# Reading a Nanobody Interface: Mutations Against a Lyase Surface

The target is aminodeoxychorismate lyase from Clostridiales bacterium GWB2_37_7, possibly one domain of the full protein. The binder is a nanobody, a single antibody domain that grips mainly with three loops, CDR1 to CDR3. Both chains are numbered sequentially as shown.

Target sequence: MTLDQVVILASIIEREAKWDKDRKTISAVFHNRLKKNMKLESCATVQYLLKDQKPDLTYEDLKVDSPYNTYMYAGLPIGPISSPGAKSIEAALYPDDVDYLFFFVSKDGSHIFSRTYEEHLNAQNKLK

Starting binder sequence: EVQLQESGGGLVQAGGSLRLSCAASGRTSRAFGEGWFRQAPGKEREFVAEIKLIGGNTYYADSVKGRFTISRDNAKNTVYLQMNSLKPEDTAVYYCAAELISSRRYYYWGQGTQVTVSS

Predicted starting complex, target first:
Amino acid sequence: MTLDQVVILASIIEREAKWDKDRKTISAVFHNRLKKNMKLESCATVQYLLKDQKPDLTYEDLKVDSPYNTYMYAGLPIGPISSPGAKSIEAALYPDDVDYLFFFVSKDGSHIFSRTYEEHLNAQNKLK
Amino acid sequence: EVQLQESGGGLVQAGGSLRLSCAASGRTSRAFGEGWFRQAPGKEREFVAEIKLIGGNTYYADSVKGRFTISRDNAKNTVYLQMNSLKPEDTAVYYCAAELISSRRYYYWGQGTQVTVSS
Repeated sequence: MTLDQVVILASIIEREAKWDKDRKTISAVFHNRLKKNMKLESCATVQYLLKDQKPDLTYEDLKVDSPYNTYMYAGLPIGPISSPGAKSIEAALYPDDVDYLFFFVSKDGSHIFSRTYEEHLNAQNKLK
Repeated sequence: EVQLQESGGGLVQAGGSLRLSCAASGRTSRAFGEGWFRQAPGKEREFVAEIKLIGGNTYYADSVKGRFTISRDNAKNTVYLQMNSLKPEDTAVYYCAAELISSRRYYYWGQGTQVTVSS
């Protein structure tokens, strides 16, 4: 990855991660998606375009045609969406060595990771 | 708030077909996807099928691929699950659910509809 790509990825990790312990694993998900040419599908990239931190995006918001919109285009957005901290930059450079492709935030604020979409959906069934 | 109401469940012979419907109402513009889950007695609820509201991409559990088809009528805010070649193993309560964009979670759930497949 180029330096610019590292900064862009770190800016997404900065906005996605709630806990420091999850940064490298979240990074691994994004790295794995990039390798597979999968869309990153990060809400933070759409929220950046809308200038507001909306609590709930609508599906119309996800249709905004922009090179920042990771729901429309595979790959990294065209530029950073935040000023990433050192821990997010470190995580972008040194992701965990895992094969996860999905995550969501559990009730206690930690992230739950999955290798397949089916695992991802089934893990959500155990949450209230 | 999103409200979901399933219909179309019932008793059917093995090899038969049923079509489930899920009518959505309320603030449905906040949903990213809609899907079907099922729960057999004594088992955990499991994923069956999903359709995304943007692009119409579909995903299926391996156990139902080739037999079940999910589709959506956007004008009616209704999702359908066409279940063909039914097996006794498909017997379960089927739940419709809606996925919130911001949480990446299925957050809203219907009350469920019973499907019973007799051998």

The target's site combines three surfaces. One is a loop and helix running from Asp56 to Lys63, with Tyr71 nearby. Another is the strand Phe103 to Val105. The third is the helix around Tyr117 to Lys126, followed by Leu127. Oily and aromatic patches therefore lie beside charged groups, including Glu41 and Asp56.

Structures and binding effects alike are computed here, and no experiment has tested them. Each variant is built on the current lead, the best design so far, and is judged against it.

## 1. R105G and Y106W

Problem: Two neighbours in the binder's CDR3 change together: R105G removes a long charged side chain, and Y106W enlarges an aromatic one. What happens to the interface?

Solution: The modelled interface deteriorates, so the starting design remains the current lead. There, the binder's Arg105 lies against the target's Phe104 and Gln124 and hydrogen-bonds to the backbone of Lys128, while Tyr106 touches Leu121 and makes a backbone hydrogen bond to Gln124. The model does not place either replacement reliably, so the contacts cannot say which mutation does the damage.

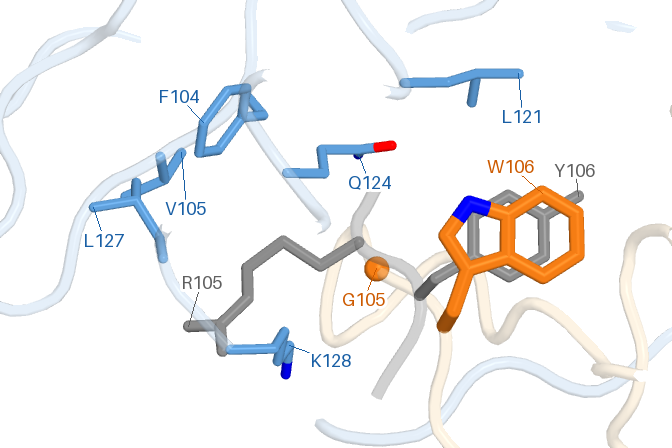
In the R105G and Y106W variant, old side chains are gray, new ones orange and target residues, including Phe104, Leu121 and Gln124, blue. Dashes in these pictures mark polar contacts in a single prediction; the text goes by what most predictions agree on, which may be fewer bonds.

## 2. S29E and R104E

Problem: S29E puts a negative charge in CDR1, and R104E reverses a positive one in CDR3. Can the site accept both?

Solution: Predicted binding is weaker, and the lead stands. The binder's Arg104 had formed a salt bridge with the target's Glu16, hydrogen-bonded to the backbones of Glu41 and Gln124, and packed on Phe103 and Phe104. Ser29 had touched Thr58 and Tyr59, with a backbone-to-backbone hydrogen bond to Tyr59. Neither new glutamate has a dependable position. Repulsion between Glu104 and the target's acidic residues is a likely contributor, though S29E may share the blame.

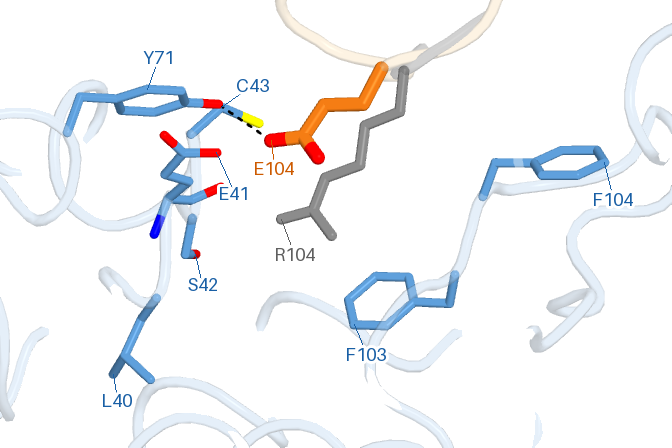
R104E is shown near the target's Glu41, Phe103 and Phe104.

## 3. S29G

Problem: S29G strips the small side chain from CDR1 position 29. Does the interface miss it?

Solution: The mutation is predicted to be harmless: binding is about level, and the lead is kept. Serine's packing on the target's Thr58 and Tyr59 disappears, but the backbone-to-backbone hydrogen bond with Tyr59 survives. That bond needs no side chain, which probably explains the tolerance.

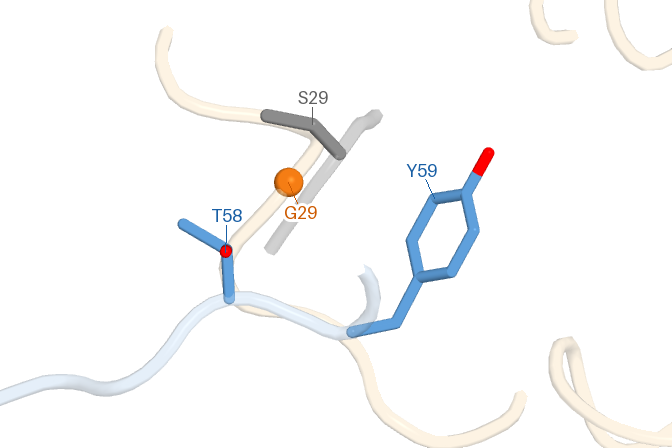
S29G is shown beside the target's Thr58 and Tyr59.

## 4. F32I and R105F

Problem: F32I swaps an aromatic ring in CDR1 for a branched aliphatic chain, while R105F places a ring in CDR3. Is this a good exchange?

Solution: Predicted affinity falls, and the variant is set aside. In the lead, the binder's Phe32 packs on the target's Leu62 and Tyr71, and Arg105 reaches Phe104, Gln124 and the backbone of Lys128. The new side chains are too uncertainly placed to compare. Losing an aromatic partner for Tyr71 may hurt, but the pair leaves this unproven.

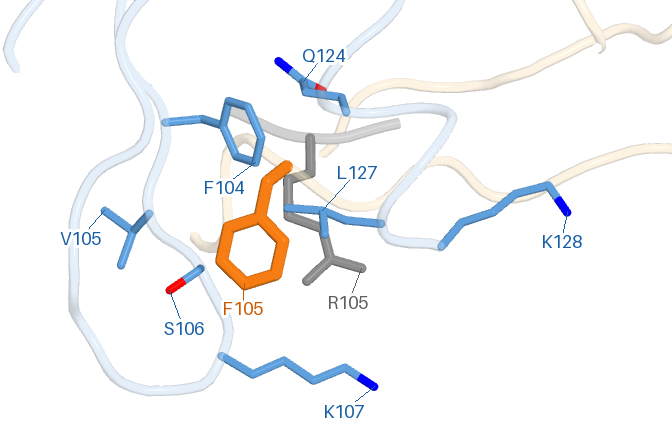
R105F is shown near the target's Phe104, Gln124 and Lys128.

## 5. S29L and Y106H

Problem: S29L brings a larger, oily side chain to CDR1, and Y106H trades tyrosine for a smaller, more polar ring in CDR3. How does the pair fare?

Solution: The modelled interface deteriorates severely, and the lead is unchanged. Ser29 had its contacts with the target's Thr58 and Tyr59, and Tyr106 its packing on Leu121 and backbone hydrogen bond to Gln124. No trustworthy arrangement replaces them. Leucine's bulk may crowd a place where serine fitted, but Y106H could equally be responsible.

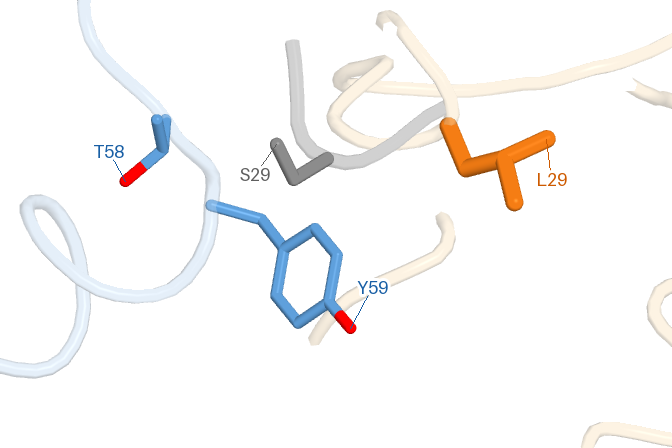
S29L, laid onto the earlier design's pose, is shown beside the target's Thr58 and Tyr59.

## 6. R30H and S102N

Problem: R30H changes a charged CDR1 residue to histidine, and S102N lengthens a polar CDR3 side chain. Does the site accept them?

Solution: The pair is predicted to be harmful and is not carried forward. The binder's Arg30 had packed on the target's Asp56 and formed a salt bridge with it, whereas Ser102 only grazed Cys43 and Pro55. Neither new residue settles convincingly in the model. The contacts do not explain the loss or divide it between the two.

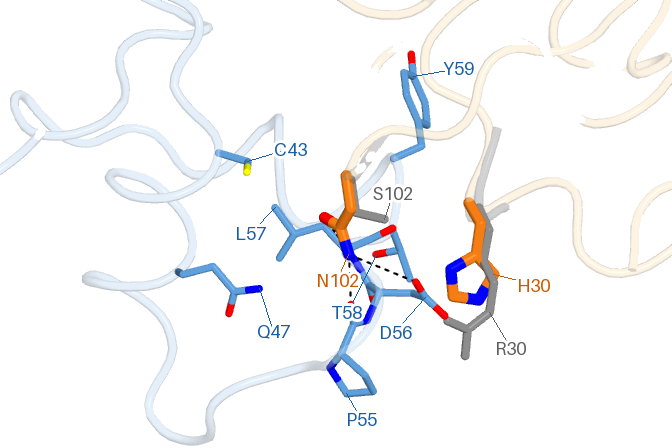
R30H and S102N are shown near the target's Cys43, Pro55 and Asp56.

## 7. R105A

Problem: R105A cuts the long CDR3 arginine back to a single methyl group, with nothing else altered. What does the interface lose or gain?

Solution: Predicted binding is far stronger, and this variant becomes the current lead. Arginine's packing on the target's Gln124 and its hydrogen bond to the backbone of Lys128 go, yet Ala105 still packs on Phe104 and now also on Leu127. Elsewhere, the binder's Tyr106 gains packing on Gln124, while Arg104 loses its backbone hydrogen bond there. A small, nonpolar side chain probably suits this oily spot better than a long charged one.

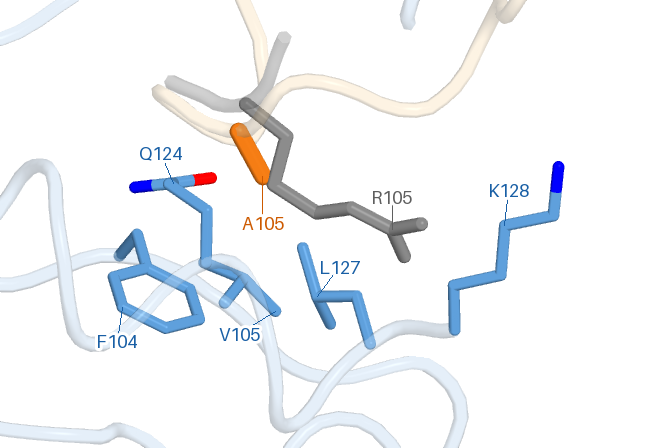
R105A is shown near the target's Phe104, Gln124, Leu127 and Lys128.

## 8. S103T

Problem: S103T adds one methyl group in CDR3 while keeping the hydroxyl. Can so small a mutation matter?

Solution: Yes: the modelled interface improves, and S103T joins the lead. The backbone-to-backbone hydrogen bond between binder residue 103 and the target's Val105 remains, and the threonine side chain now packs on Val105 as well. The extra methyl probably adds nonpolar contact without disturbing the existing bond.

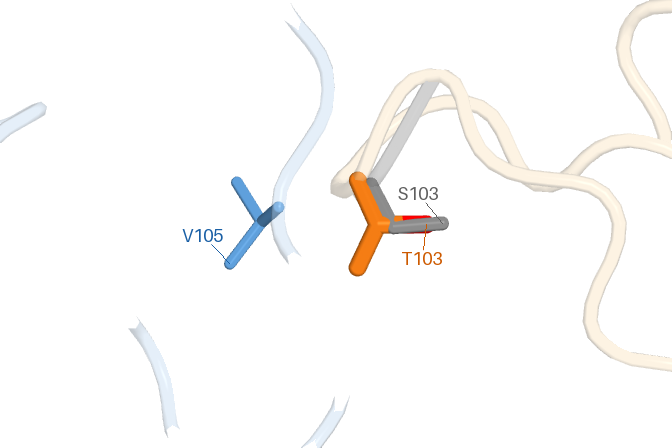
S103T is shown beside the target's Val105.

## 9. I54L and Y107D

Problem: I54L reshapes an oily CDR2 side chain without changing its size much, and Y107D replaces a CDR3 aromatic with an acid. What is the net effect?

Solution: Predicted affinity hardly moves, so the lead stays put. Leu54 keeps its packing on the target's Leu62 and Lys63 but leaves Tyr59. Tyr107 had hydrogen-bonded to the backbones of Val105 and Lys107 and packed on Lys107 and Leu127, while Asp107 scarcely reaches Leu127. A new salt bridge between the binder's Arg27 and the target's Asp56 may offset some of that loss.

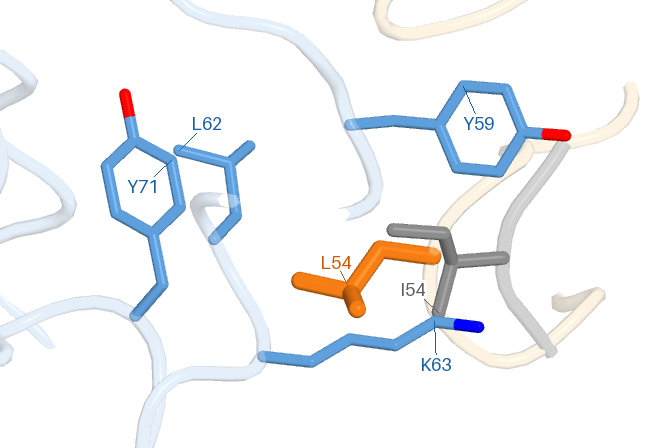
I54L is shown near the target's Tyr59, Leu62, Lys63 and Tyr71.

## 10. S29G and I54L

Problem: S29G in CDR1 and I54L in CDR2 are now combined on the current lead. Do they work together?

Solution: Predicted binding is stronger, and both mutations are carried forward. Gly29 keeps its backbone-to-backbone hydrogen bond with the target's Tyr59. Leu54 gives up packing on Tyr59 but holds Leu62 and Lys63 and adds Tyr71. The binder's Arg27 also forms a salt bridge with Asp56, an attraction of opposite charges that plausibly helps. The gain belongs to the pair, since neither change is tested alone on this lead.

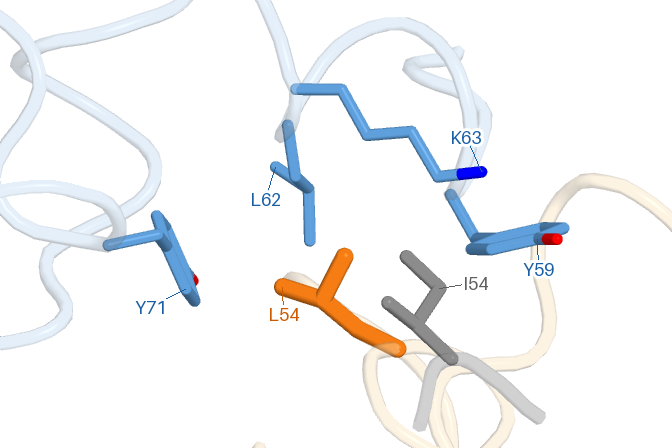
I54L is shown near the target's Tyr59, Leu62, Lys63 and Tyr71.

## 11. S102E and Y107D

Problem: S102E and Y107D place two acids in CDR3. Does the added negative charge help?

Solution: The pair is predicted to be harmless, no better and no worse, so the lead is retained. Ser102 had little contact with the target; Glu102 hydrogen-bonds to the backbone of Leu57 but sits near the like-charged Asp56. Asp107 loses tyrosine's packing on Lys107 and Leu127 and its hydrogen bonds to the backbones of Val105, Ser106 and Lys107. Gains and costs may roughly cancel.

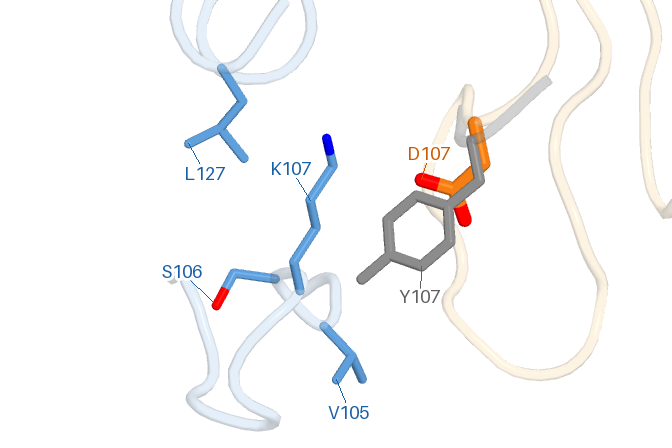
Y107D is shown near the target's Val105, Ser106, Lys107 and Leu127.

## 12. G33I

Problem: G33I puts a bulky side chain on a CDR1 glycine. Position 33 has no steady contact with the target, so is it free to change?

Solution: No: the modelled interface deteriorates badly, and the lead is kept. Ile33 makes no steady contact either, but other binder residues shift. Arg27 loses its salt bridge with the target's Asp56, Lys52 loses its hydrogen bond to Tyr117, and Phe37 moves from Gln124 to Asn125. The added bulk probably disturbs the binder itself, and the interface with it.

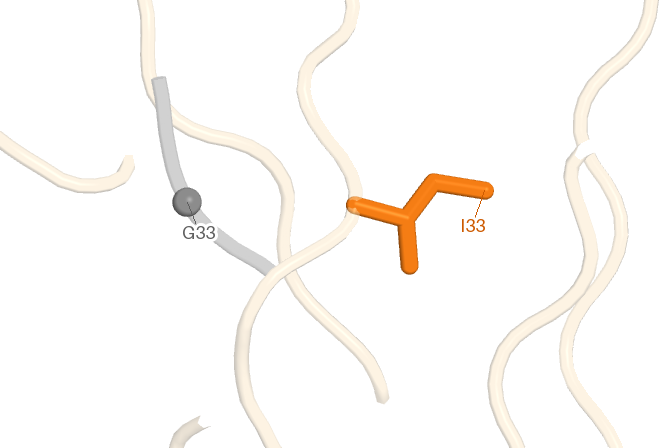
G33I is shown with the old binder laid onto the new pose; no target residue is close enough to be drawn.

## 13. G33I and S102E

Problem: G33I returns, this time with S102E in CDR3. Does the glutamate change the picture?

Solution: Predicted affinity again falls sharply, and the variant is dropped. Glu102 makes its hydrogen bond to the backbone of the target's Leu57, close to Asp56, and the binder's Arg104 gains a backbone hydrogen bond to His120. Even so, Lys52 loses Tyr117 once more. Bulk at position 33 is the likelier cause, as it is harmful alone.

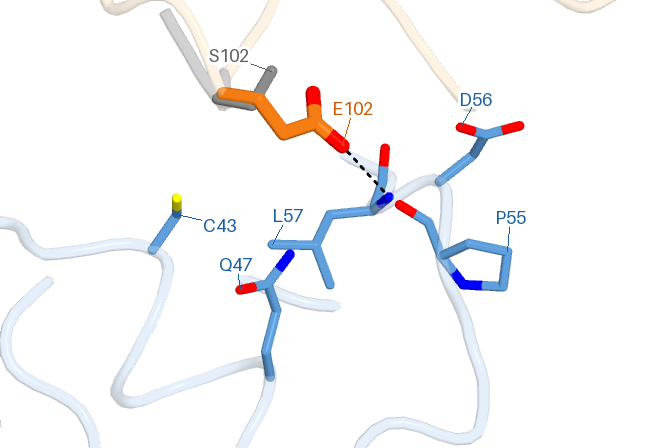
S102E is shown near the target's Cys43, Asp56 and Leu57.

## 14. R30I

Problem: R30I replaces a charged CDR1 side chain with an oily one. Is the charge needed?

Solution: Apparently not: predicted binding is essentially unchanged, and the lead remains. Ile30 still packs on the target's Asp56, though arginine's salt bridge is gone. The binder's Arg27 also pairs with Asp56 in this lead, which may make the second positive charge dispensable.

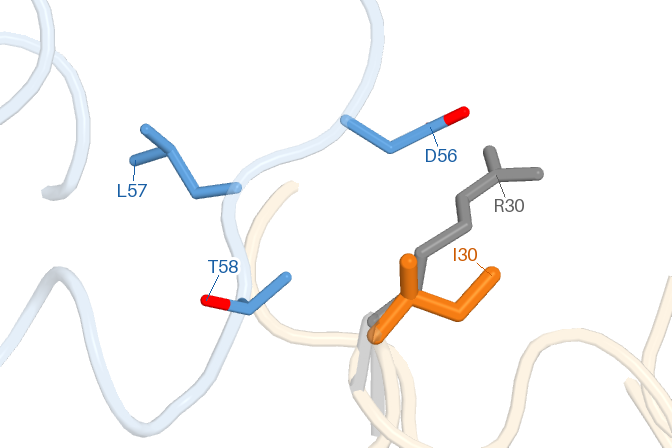
R30I is shown near the target's Asp56, Leu57 and Thr58.

## 15. R104K

Problem: R104K keeps the positive charge in CDR3 but changes the group that carries it. Is lysine an adequate substitute?

Solution: The mutation is predicted to be harmless, and the lead does not change. Lys104 loses the salt bridge with the target's Glu16 but keeps its hydrogen bond to the backbone of Glu41 and its packing on Phe103 and Phe104. It adds hydrogen bonds to Tyr71 and, through its own backbone, to Gln124. Retaining the positive charge probably helps it fit these acidic surroundings.

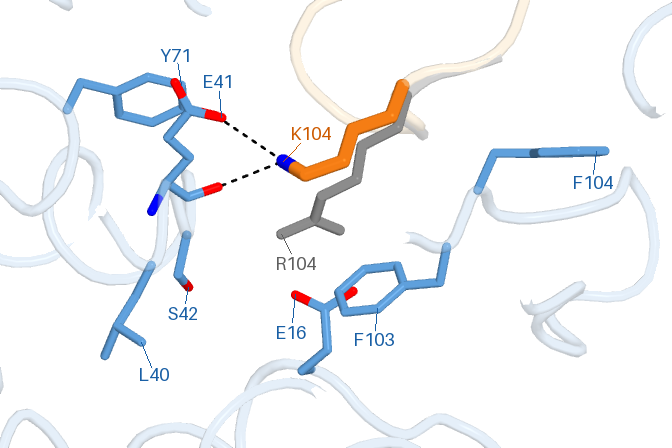
R104K is shown near the target's Glu16, Glu41, Tyr71 and Phe103.

## 16. K52R and S102E

Problem: K52R exchanges one positive CDR2 residue for another, alongside S102E in CDR3. Does the interface profit?

Solution: Predicted affinity stays about level, so neither mutation is adopted. Lys52 had hydrogen-bonded to the target's Tyr117; Arg52 forms a salt bridge with Glu41 instead. Glu102 touches Cys43 and bonds to the backbone of Leu57, but lies near Asp56. The binder's Arg104 moves its salt bridge from Glu16 to Glu41 and loses packing on Phe103. The interface seems to trade contacts more than add them.

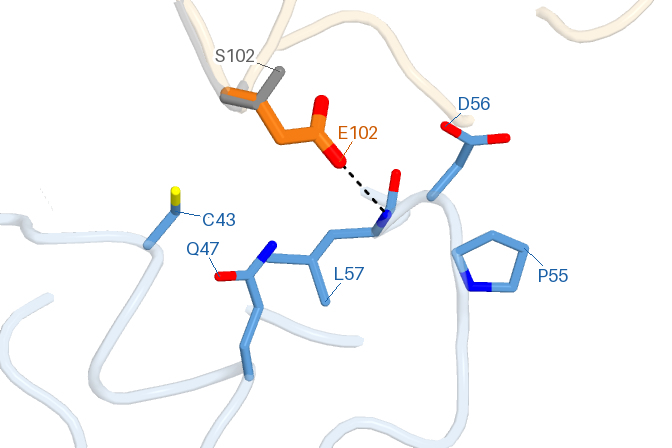
S102E is shown near the target's Cys43, Asp56 and Leu57.

## 17. K52V and Y107Q

Problem: K52V removes a charge from CDR2, and Y107Q replaces a CDR3 aromatic with a polar chain. Can the design afford both?

Solution: The modelled interface improves, and the pair enters the lead. This is surprising on contacts alone: Val52 only brushes the target's Tyr117, and Gln107 holds no steady contact where tyrosine had several. In return, the binder's Arg45 side chain hydrogen-bonds to the backbones of Asn125 and Leu127, and Arg30 packs on Thr58. These shifts do not clearly explain the gain, nor which mutation brings it.

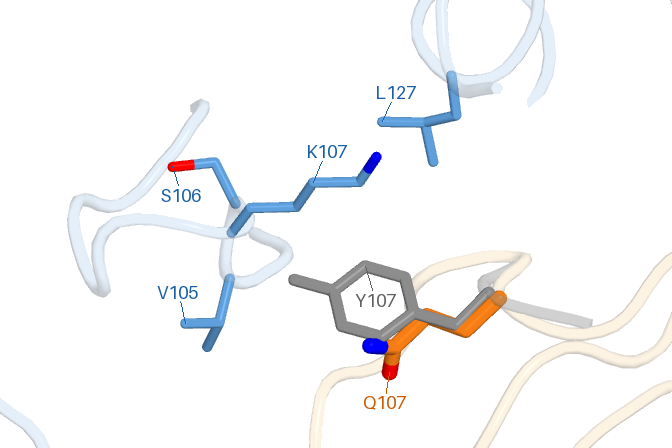
Y107Q is shown near the target's Val105, Ser106, Lys107 and Leu127.

## 18. Y106F

Problem: Y106F removes only a hydroxyl from a CDR3 ring. Does that group matter?

Solution: Hardly: predicted binding holds steady, and the lead keeps its tyrosine. Phe106 retains the backbone hydrogen bond to the target's Gln124 and packing on that residue, and adds Leu121. The binder's Arg104 loses a hydrogen bond to Tyr117. The preserved ring and backbone bond probably account for the tolerance.

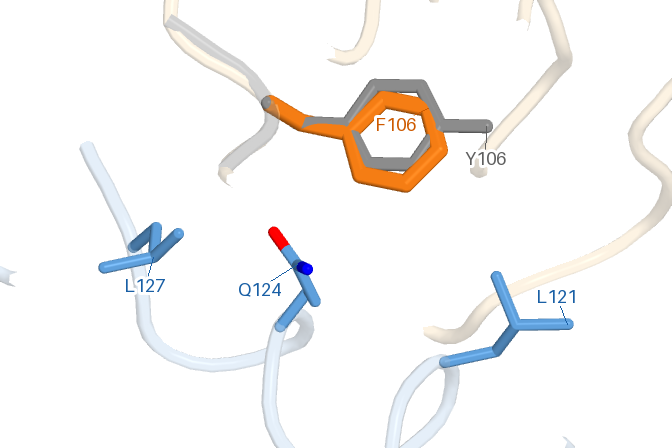
Y106F is shown near the target's Leu121, Gln124 and Leu127.

## The best design

The overall best is the lead from the K52V and Y107Q variant, which also carries S29G, I54L, S103T and R105A. Its predicted binding is far stronger than the starting design's.

Final binder sequence: EVQLQESGGGLVQAGGSLRLSCAASGRTGRAFGEGWFRQAPGKEREFVAEIVLLGGNTYYADSVKGRFTISRDNAKNTVYLQMNSLKPEDTAVYYCAAELISTRAYQYWGQGTQVTVSS

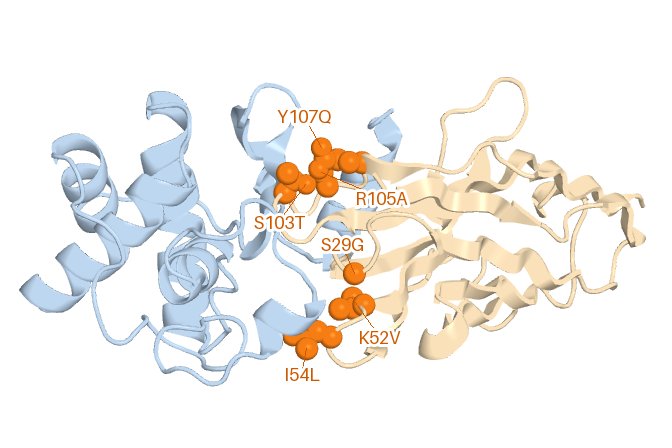
The whole final complex shows the target in pale blue and the binder in pale orange, with side chains that differ from the start as orange spheres.

## What this target wants from a binder

The predictions favor a CDR3 that fits closely against the target's Phe103 to Val105 strand and the helix near Gln124. Position 105 wants to be small and nonpolar: alanine alone brings a large gain, while glycine and phenylalanine appear only in weaker pairs. Threonine at 103 suits Val105. Position 104 favors a positive charge, as arginine and lysine perform alike; glutamate is best avoided, though it was tried only beside S29E. At 106, tyrosine and phenylalanine are equivalent, whereas tryptophan and histidine occur only in losing pairs.

Around the target's Asp56 to Lys63, position 29 accepts glycine, with doubt hanging over glutamate and leucine. Leucine at 54 is a reasonable oily choice, level in one pair and better in another. Arginine or isoleucine serves at 30. Phe32 is worth keeping, since its one replacement came in a losing pair. Ile101, never varied, packs on Leu57, Thr58, Tyr59 and Leu62 in the final model, and Arg27 pairs with Asp56.

Positions 52 and 107 tolerate change: valine and glutamine improve the design together, so their separate worth is unknown. Glutamate at 102 brings no clear benefit. The firmest warning concerns Gly33, where isoleucine is predicted to be very harmful both alone and in a pair. A residue that never touches the target can still matter to the interface.